# Interface edits in a minibinder against a YaeQ family protein

The target is a YaeQ family protein from Desulfovibrionaceae.

Target sequence: MKYTCTITRHSSRGTLRGKTVLRAAPGEVSWHIALKILGYILFMPHTPRIEENVGWHFKPDLAAYAPDGGVSLWVDCGNIAVRKISRVAAWLPAAAEFHILRRTVRDASLLCASARAVRRPERVHITAFDNGFVHTLADMLDATNRMEAVLDNHRLALTVTCRSGTATLHSALHRLTPASGNPARPRS

Starting binder sequence: MTPKEKLDKLLSKAHSELWKKVDEIIKKSGGKKASLINKEGKKEFAKLLEEYLEAKKEIEKSQ

Co-folded model of the target and the binder:
């Protein structure tokens, strides 16, 4: 299925407008589509591209580039193997951002625990949403969607208009990193 | 303070005031789906957003 999303994003730094088109892969679940749309919204100032081929074996769900042509942003959505986390964190240029989006705080906490032993845990930034938010958004998605987002560093309100109607959703943005608060962590 | 820093501070304050009012809408909305704002709250949110965008435009003009 093809999803067309026209997005207006308001923050304290101004208003951004963009349009993105997503095509679901065979067997791709709707909450994964929702996470990719949320990644586009959250990182809109980077002008990210969904499912961008960055010329490497591992592939991001979203990527953006610095003016020098190097990857400046890598976003993965949903499940991600710990080996991929370690490889991406090592591969990215030093200034690049690496983010992972999870549906819930529980999912993010489990990933955080699994990723504590990766090589560069300080590079890994995980964002989660309130329970049910991603699934509620996913259930609304249609072929054509207009979205108006208001966000700051801590929360998001999202109005979605599609053929079935208009709804307004909200979520906190829960941020975790596997590098934080572990004095007993093995040195590698 | 530079003119840009003053503008950013004014816009940040307006954005913070918006979120204070949105928090009240969320508290009143309560319902089966915690992420979803109810019909009355949705109307109030749309009005608040319109007011915020107008305030932002006036701040930008004055700078």

All structures and outcomes here are computed predictions, not laboratory measurements.

Step 1. The binder edits K33L in the loop and L49A and K56Q in helix 2 are predicted to be very harmful relative to the starting design, which remains the reference (the best design so far). Beforehand, K33 only grazes target T136, L49 rests against target E148 and V150, and K56 hydrogen-bonds to target T15. The variant cannot be placed reliably on the target. Lost nonpolar bulk at position 49 is a plausible cause, although the edits are not separated.

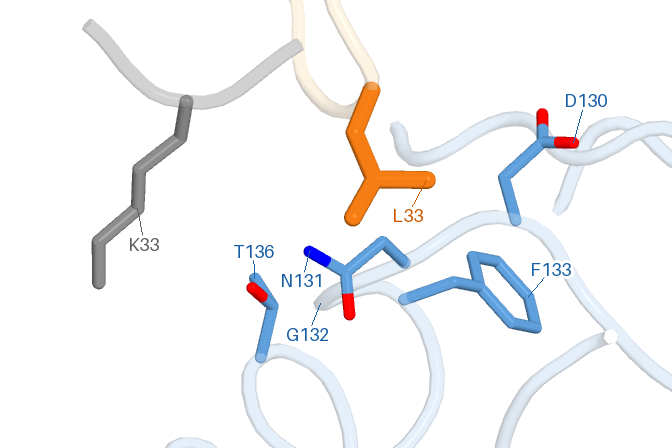
K33L overlaid on the reference pose near target F133 and T136, with the old side chain gray, the new one orange and target residues blue. These views use one predicted model apiece and draw its polar contacts as dashes; some don't hold up in repeat predictions, and the text doesn't count them.

Step 2. With S35L in the loop and K42L and F45T in helix 2, predicted binding is greatly reduced. In the reference, the S35 and K42 side chains hydrogen-bond to the target backbone at F133 and T166, respectively, while F45 covers target A157 and T168. Leucine side chains cannot form such bonds, and threonine offers far less surface than a phenyl ring. Any of these losses might explain why no dependable binding mode emerges.

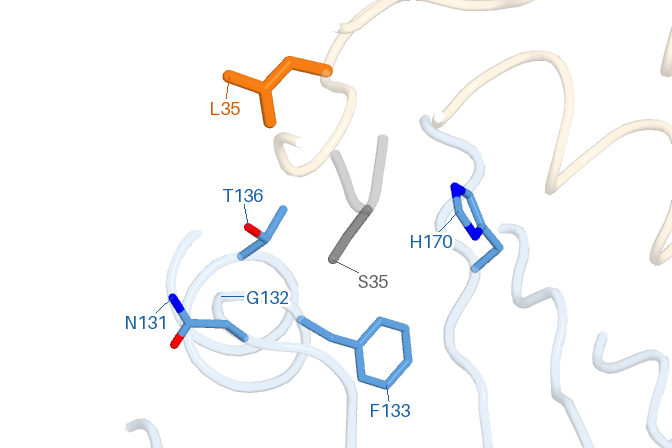
S35L overlaid on the reference pose near target F133 and H170.

Step 3. Combining I26E in helix 1, L36K in the loop and K42N in helix 2 sharply decreases predicted affinity. The original residues line one target strand, with I26 against target H170, L36 against target L169, and K42 along target T166 to T168. The variant's placement is uncertain, perhaps because two nonpolar contacts give way to charges that are costly to shield from water.

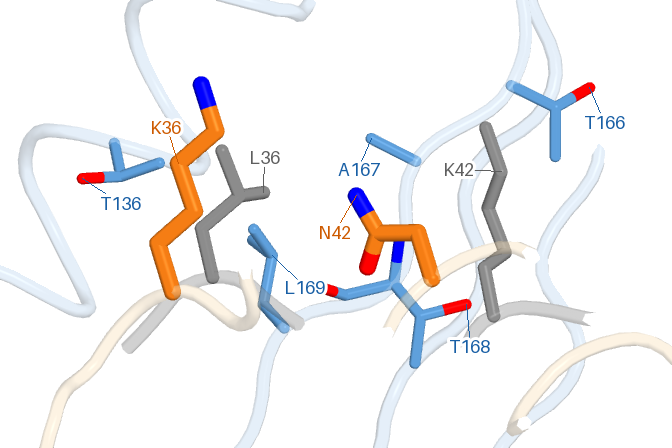
K42N and L36K beside target T136 and T166 to L169.

Step 4. L11I in helix 1, L36A in the loop and Y52H in helix 2 are together predicted to be strongly deleterious. Alanine probably gives up much of the contact between L36 and target L169, though there is no reliable complex to inspect. L11 only brushes target S12, as Y52 does target H10 and S11, but neither edit can be ruled out as a cause.

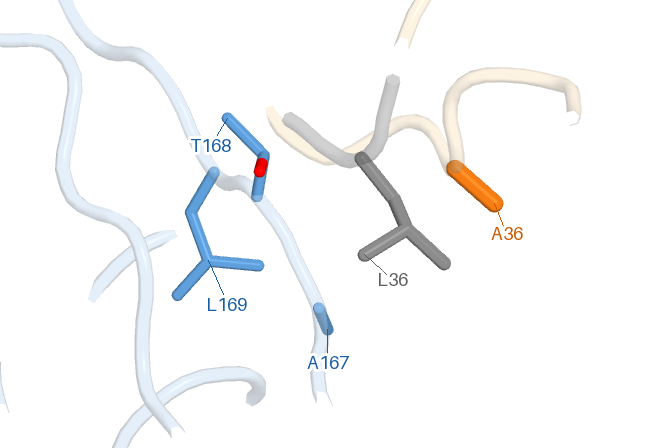
L36A overlaid on the reference pose near target A167 to L169.

Step 5. H15N, in helix 1, is predicted to boost binding, and this variant becomes the reference. Histidine lies against target S11 and S12 and hydrogen-bonds to the backbone of target L151, whereas asparagine keeps only the S12 contact. Meanwhile, binder L11 settles against target S12, and the hydrogen bond from binder K56 moves from target T15 to the backbone of target S11. The smaller side chain may let the helices seat better, since its own contacts do not explain the gain.

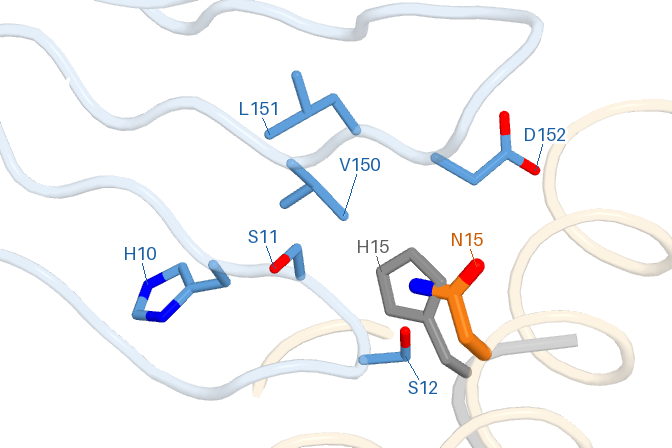
H15N among target S11, S12, L151 and D152.

Step 6. Predicted binding is improved by A34G and I37L in the loop with E60R in helix 2, and all three are carried forward. Position 34 loses its backbone hydrogen bond to target H170, while binder S35 gains one. Like isoleucine, L37 pairs with the backbone of target T168 and lies against target T168 and H170. R60 lightly touches target S12 to G14, where glutamate has no lasting contact. Binder W19 also reaches target L151, and binder L11 loosens from target S12. A more flexible loop may fit the target strand better, but no single edit can be credited.

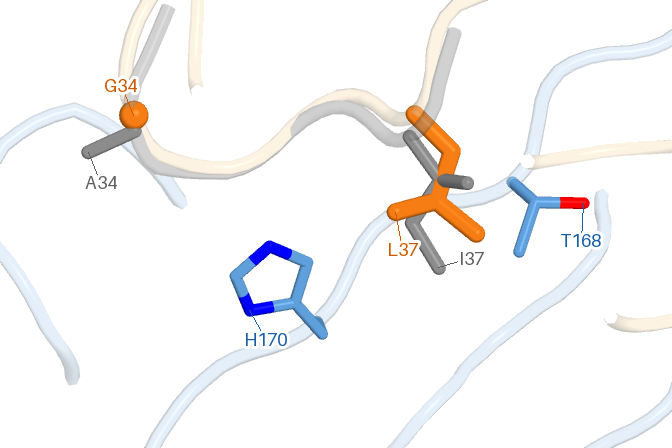
I37L and A34G beside target T168 and H170.

Step 7. I26S in helix 1, G34Y in the loop and L53Q in helix 2 are predicted to diminish binding severely. Reference residues I26 and L53 contact target H170 and H10, respectively, and the variant has no well-defined placement. Polar replacements may cover these histidines poorly, or tyrosine may strain the loop at a position that accommodates alanine and glycine.

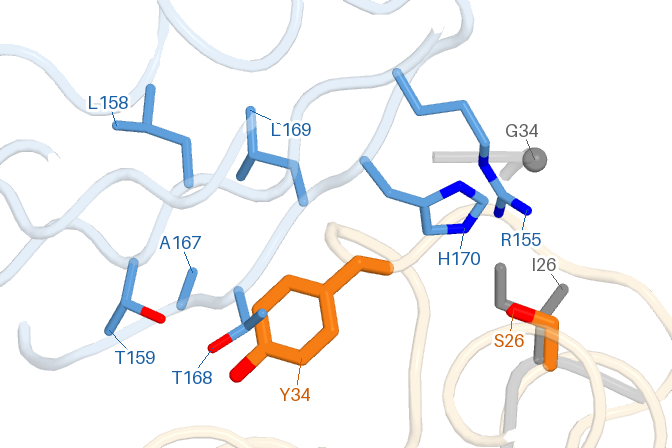
G34Y and I26S overlaid on the reference pose near target R155, T168 and H170.

Step 8. The loop edit L36H is predicted to be roughly neutral, so the reference keeps leucine. Both side chains contact target T136 and L169, suggesting that an imidazole ring can supply a comparable surface. Nearby, binder K33 meets target D130, and backbone pairing with target H170 shifts from binder S35 to G34.

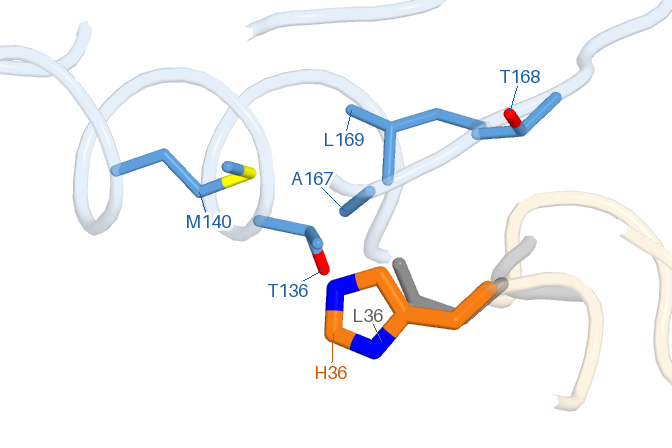
L36H near target T136, M140 and L169.

Step 9. Y52I, in helix 2, causes a large decrease in predicted affinity. Tyrosine only skims target S11, S12 and V150, yet the isoleucine variant cannot be positioned with confidence. Direct contacts do not account for this. The aromatic ring may support the binder's own helix packing, a role that could also contribute to the outcome of step 4.

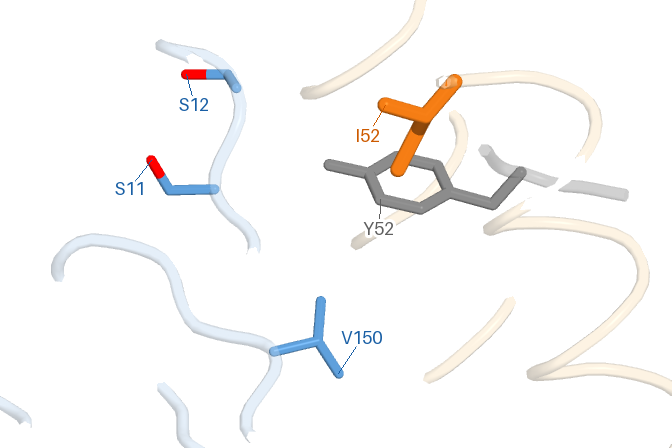
Y52I overlaid on the reference pose near target S11, S12 and V150.

Step 10. With L36I in the loop and K42Q and R60K in helix 2, predicted binding is essentially unchanged, and the reference stands. I36 preserves the contacts with target T136 and L169. Q42 hydrogen-bonds to the target backbone at T168 instead of T166, and K60 stays at the fringe, near target G14. Each replacement appears able to fill its predecessor's role.

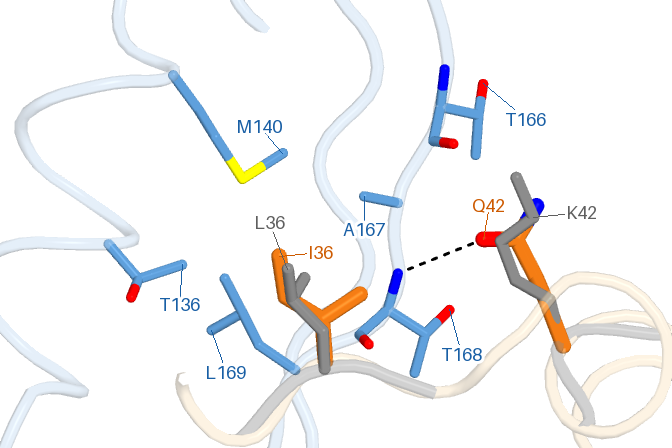
L36I and K42Q beside target T136 and T166 to L169.

Step 11. The charge reversal K42E, in helix 2, is predicted to be harmless but brings no clear gain and is not kept. Glutamate trades the hydrogen bond to the backbone of target T166 for bonds to the backbone and side chain of target T168. This uncharged stretch offers both donors and acceptors, which may be why either charge is tolerated.

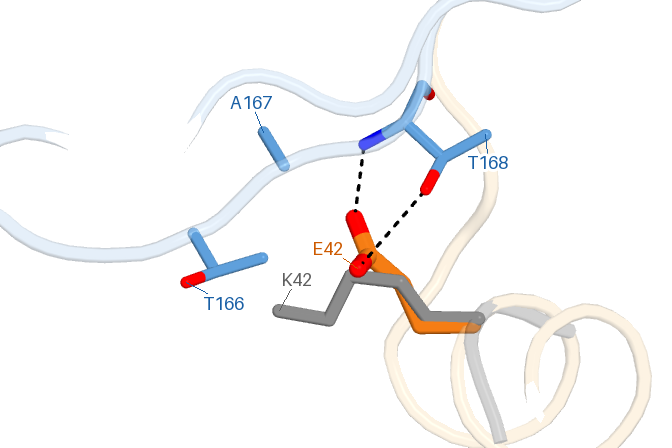
K42E beside target T166, A167 and T168.

Step 12. L37I in the loop, combined with L49Y and K56W in helix 2, is predicted to be highly deleterious. No trustworthy complex results. Isoleucine at position 37 fits against target T168 and H170 in the starting design, so the aromatic replacements are likelier causes. Tyrosine may crowd the space beside target E148 and V150, and tryptophan may forfeit the hydrogen bond from K56 to the backbone of target S11.

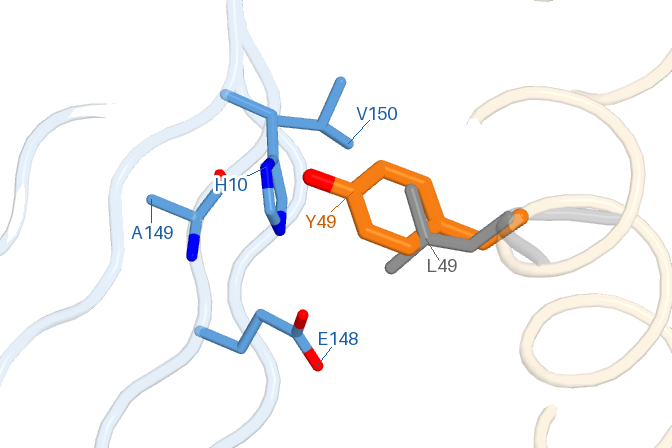
L49Y overlaid on the reference pose near target H10, E148 and V150.

Step 13. D8N and S12D in helix 1 and A46Q in helix 2 are predicted to be beneficial, and the variant becomes the reference. None of the old residues contacts the target consistently. Now D12 forms a salt bridge with target R13 and a hydrogen bond with target S12, N8 leans against target R13, and Q46 grazes target E148 and T159. Binder R60 also bonds to the backbone of target R13, and binder L11 regains target S12, while binder W19 loses target L151. Pairing a carboxylate with the arginine is an attractive explanation, although S12D is not tested alone.

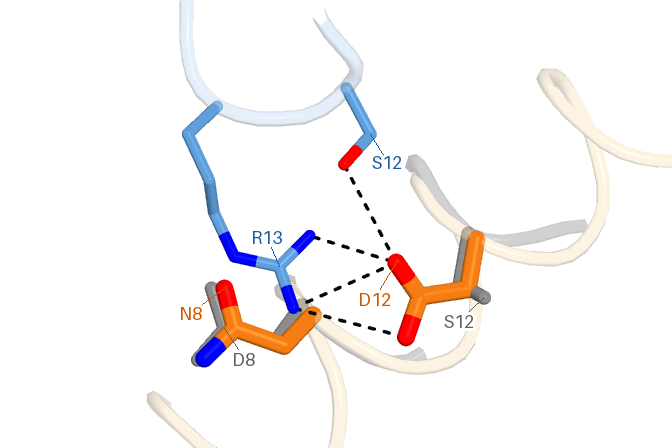
Binder edits S12D and D8N beside target S12 and R13.

Step 14. Predicted affinity changes little with L18M and D23S in helix 1 and K42R in helix 2, and none is retained. M18 contacts target V150 more fully than leucine does, and R42 keeps the bond to the backbone of target T166. S23 gives up the salt bridge to target R155, and binder L11 loses its packing with target S12. The bridge is therefore either dispensable or offset by the other edits.

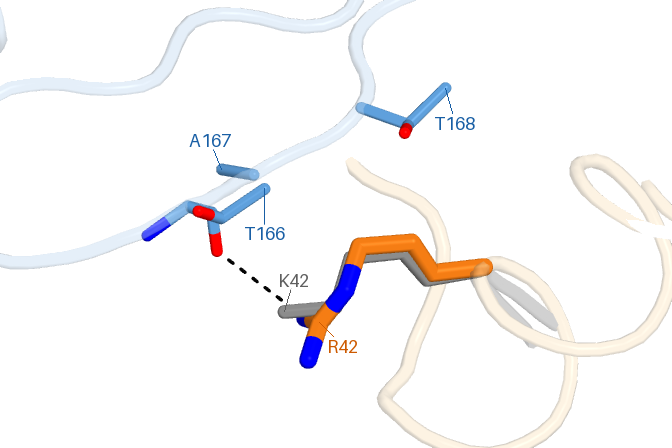
K42R beside target T166, A167 and T168.

Step 15. D12T and N15R in helix 1, together with L49I in helix 2, greatly reduce predicted binding. In the reference, D12 engages target S12 and R13, N15 now hydrogen-bonds to target D152, and L49 sits against target H10, E148 and V150. The variant's binding mode is unresolved. Possible causes include the lost salt bridge, crowding by the long arginine and a poorer fit of β-branched isoleucine.

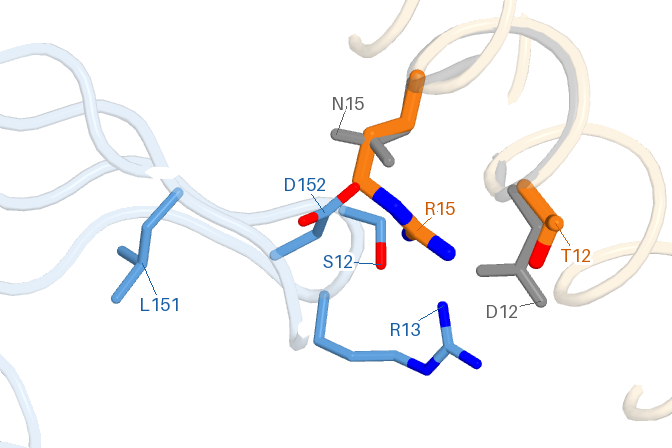
N15R and D12T overlaid on the reference pose near target S12, R13 and D152.

Step 16. K33S, in the loop, leaves predicted binding about the same and is not adopted. Neither side chain has a persistent target contact, which probably explains the tolerance. The backbone of binder G34 gains a hydrogen bond to target H170 without evident benefit.

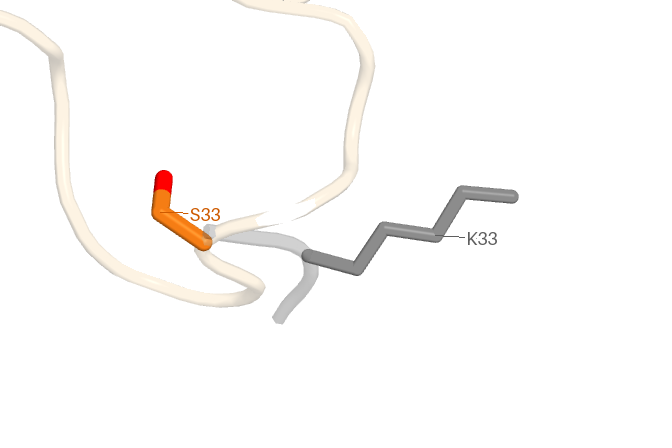
K33S, with no target residue close enough to be drawn.

Step 17. I26L in helix 1 with K42T and K56L in helix 2 is predicted to be about neutral, leaving the reference in place. L26 still contacts target H170, T42 hydrogen-bonds to target T168 instead of T166, and L56 exchanges the bond to target S11 for packing against target S12. Binder W19 adds contacts with target L151 and D152. These may offset the lost packing of N8 with target R13 and of L37 with target H170, and the lost hydrogen bond from D12 to target S12.

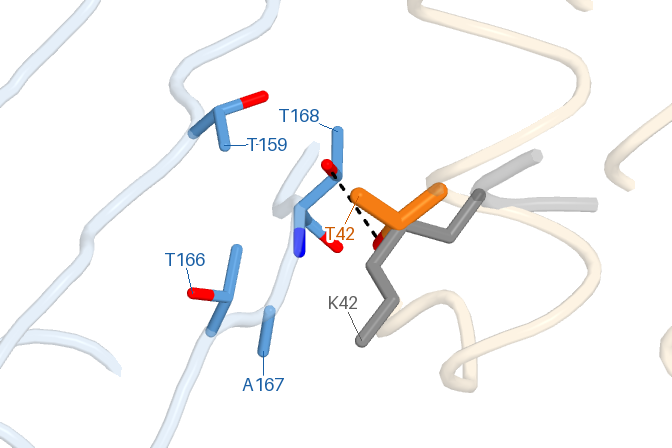
K42T near target T159, T166 and T168.

The best design overall comes from step 13 and carries D8N, S12D, H15N, A34G, I37L, A46Q and E60R. Its predicted binding is greatly improved over the start, and its interface is modelled with confidence.

Final binder sequence: MTPKEKLNKLLDKANSELWKKVDEIIKKSGGKKGSLLNKEGKKEFQKLLEEYLEAKKEIRKSQ

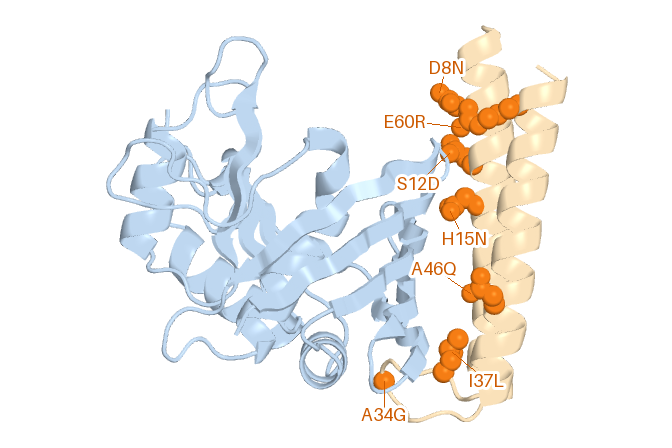
The final complex, with the target pale blue, the binder pale orange and side chains that differ from the start as orange spheres.

The predictions favor a binder whose loop backbone, at S35 and L37, pairs with target H170 and T168, flanked by nonpolar side chains. Binder positions 26 and 37 accept isoleucine or leucine, and position 36 also accepts histidine. Binder W19, F45, L49 and L53 cover the target strands around A157, V150 and H10, although none is tested alone. On helix 1, the favored design has a compact asparagine at position 15 and an aspartate at position 12 facing target R13. Binder position 42 tolerates varied hydrogen-bonding side chains of either charge or none.

Among the changes to avoid, replacing binder Y52 with isoleucine is the clearest, despite the tyrosine's slight target contact. Evidence from combined edits also argues against small or charged residues at the nonpolar contacts, bulky residues at binder positions 15 and 34, and any of the tested departures from leucine at position 49.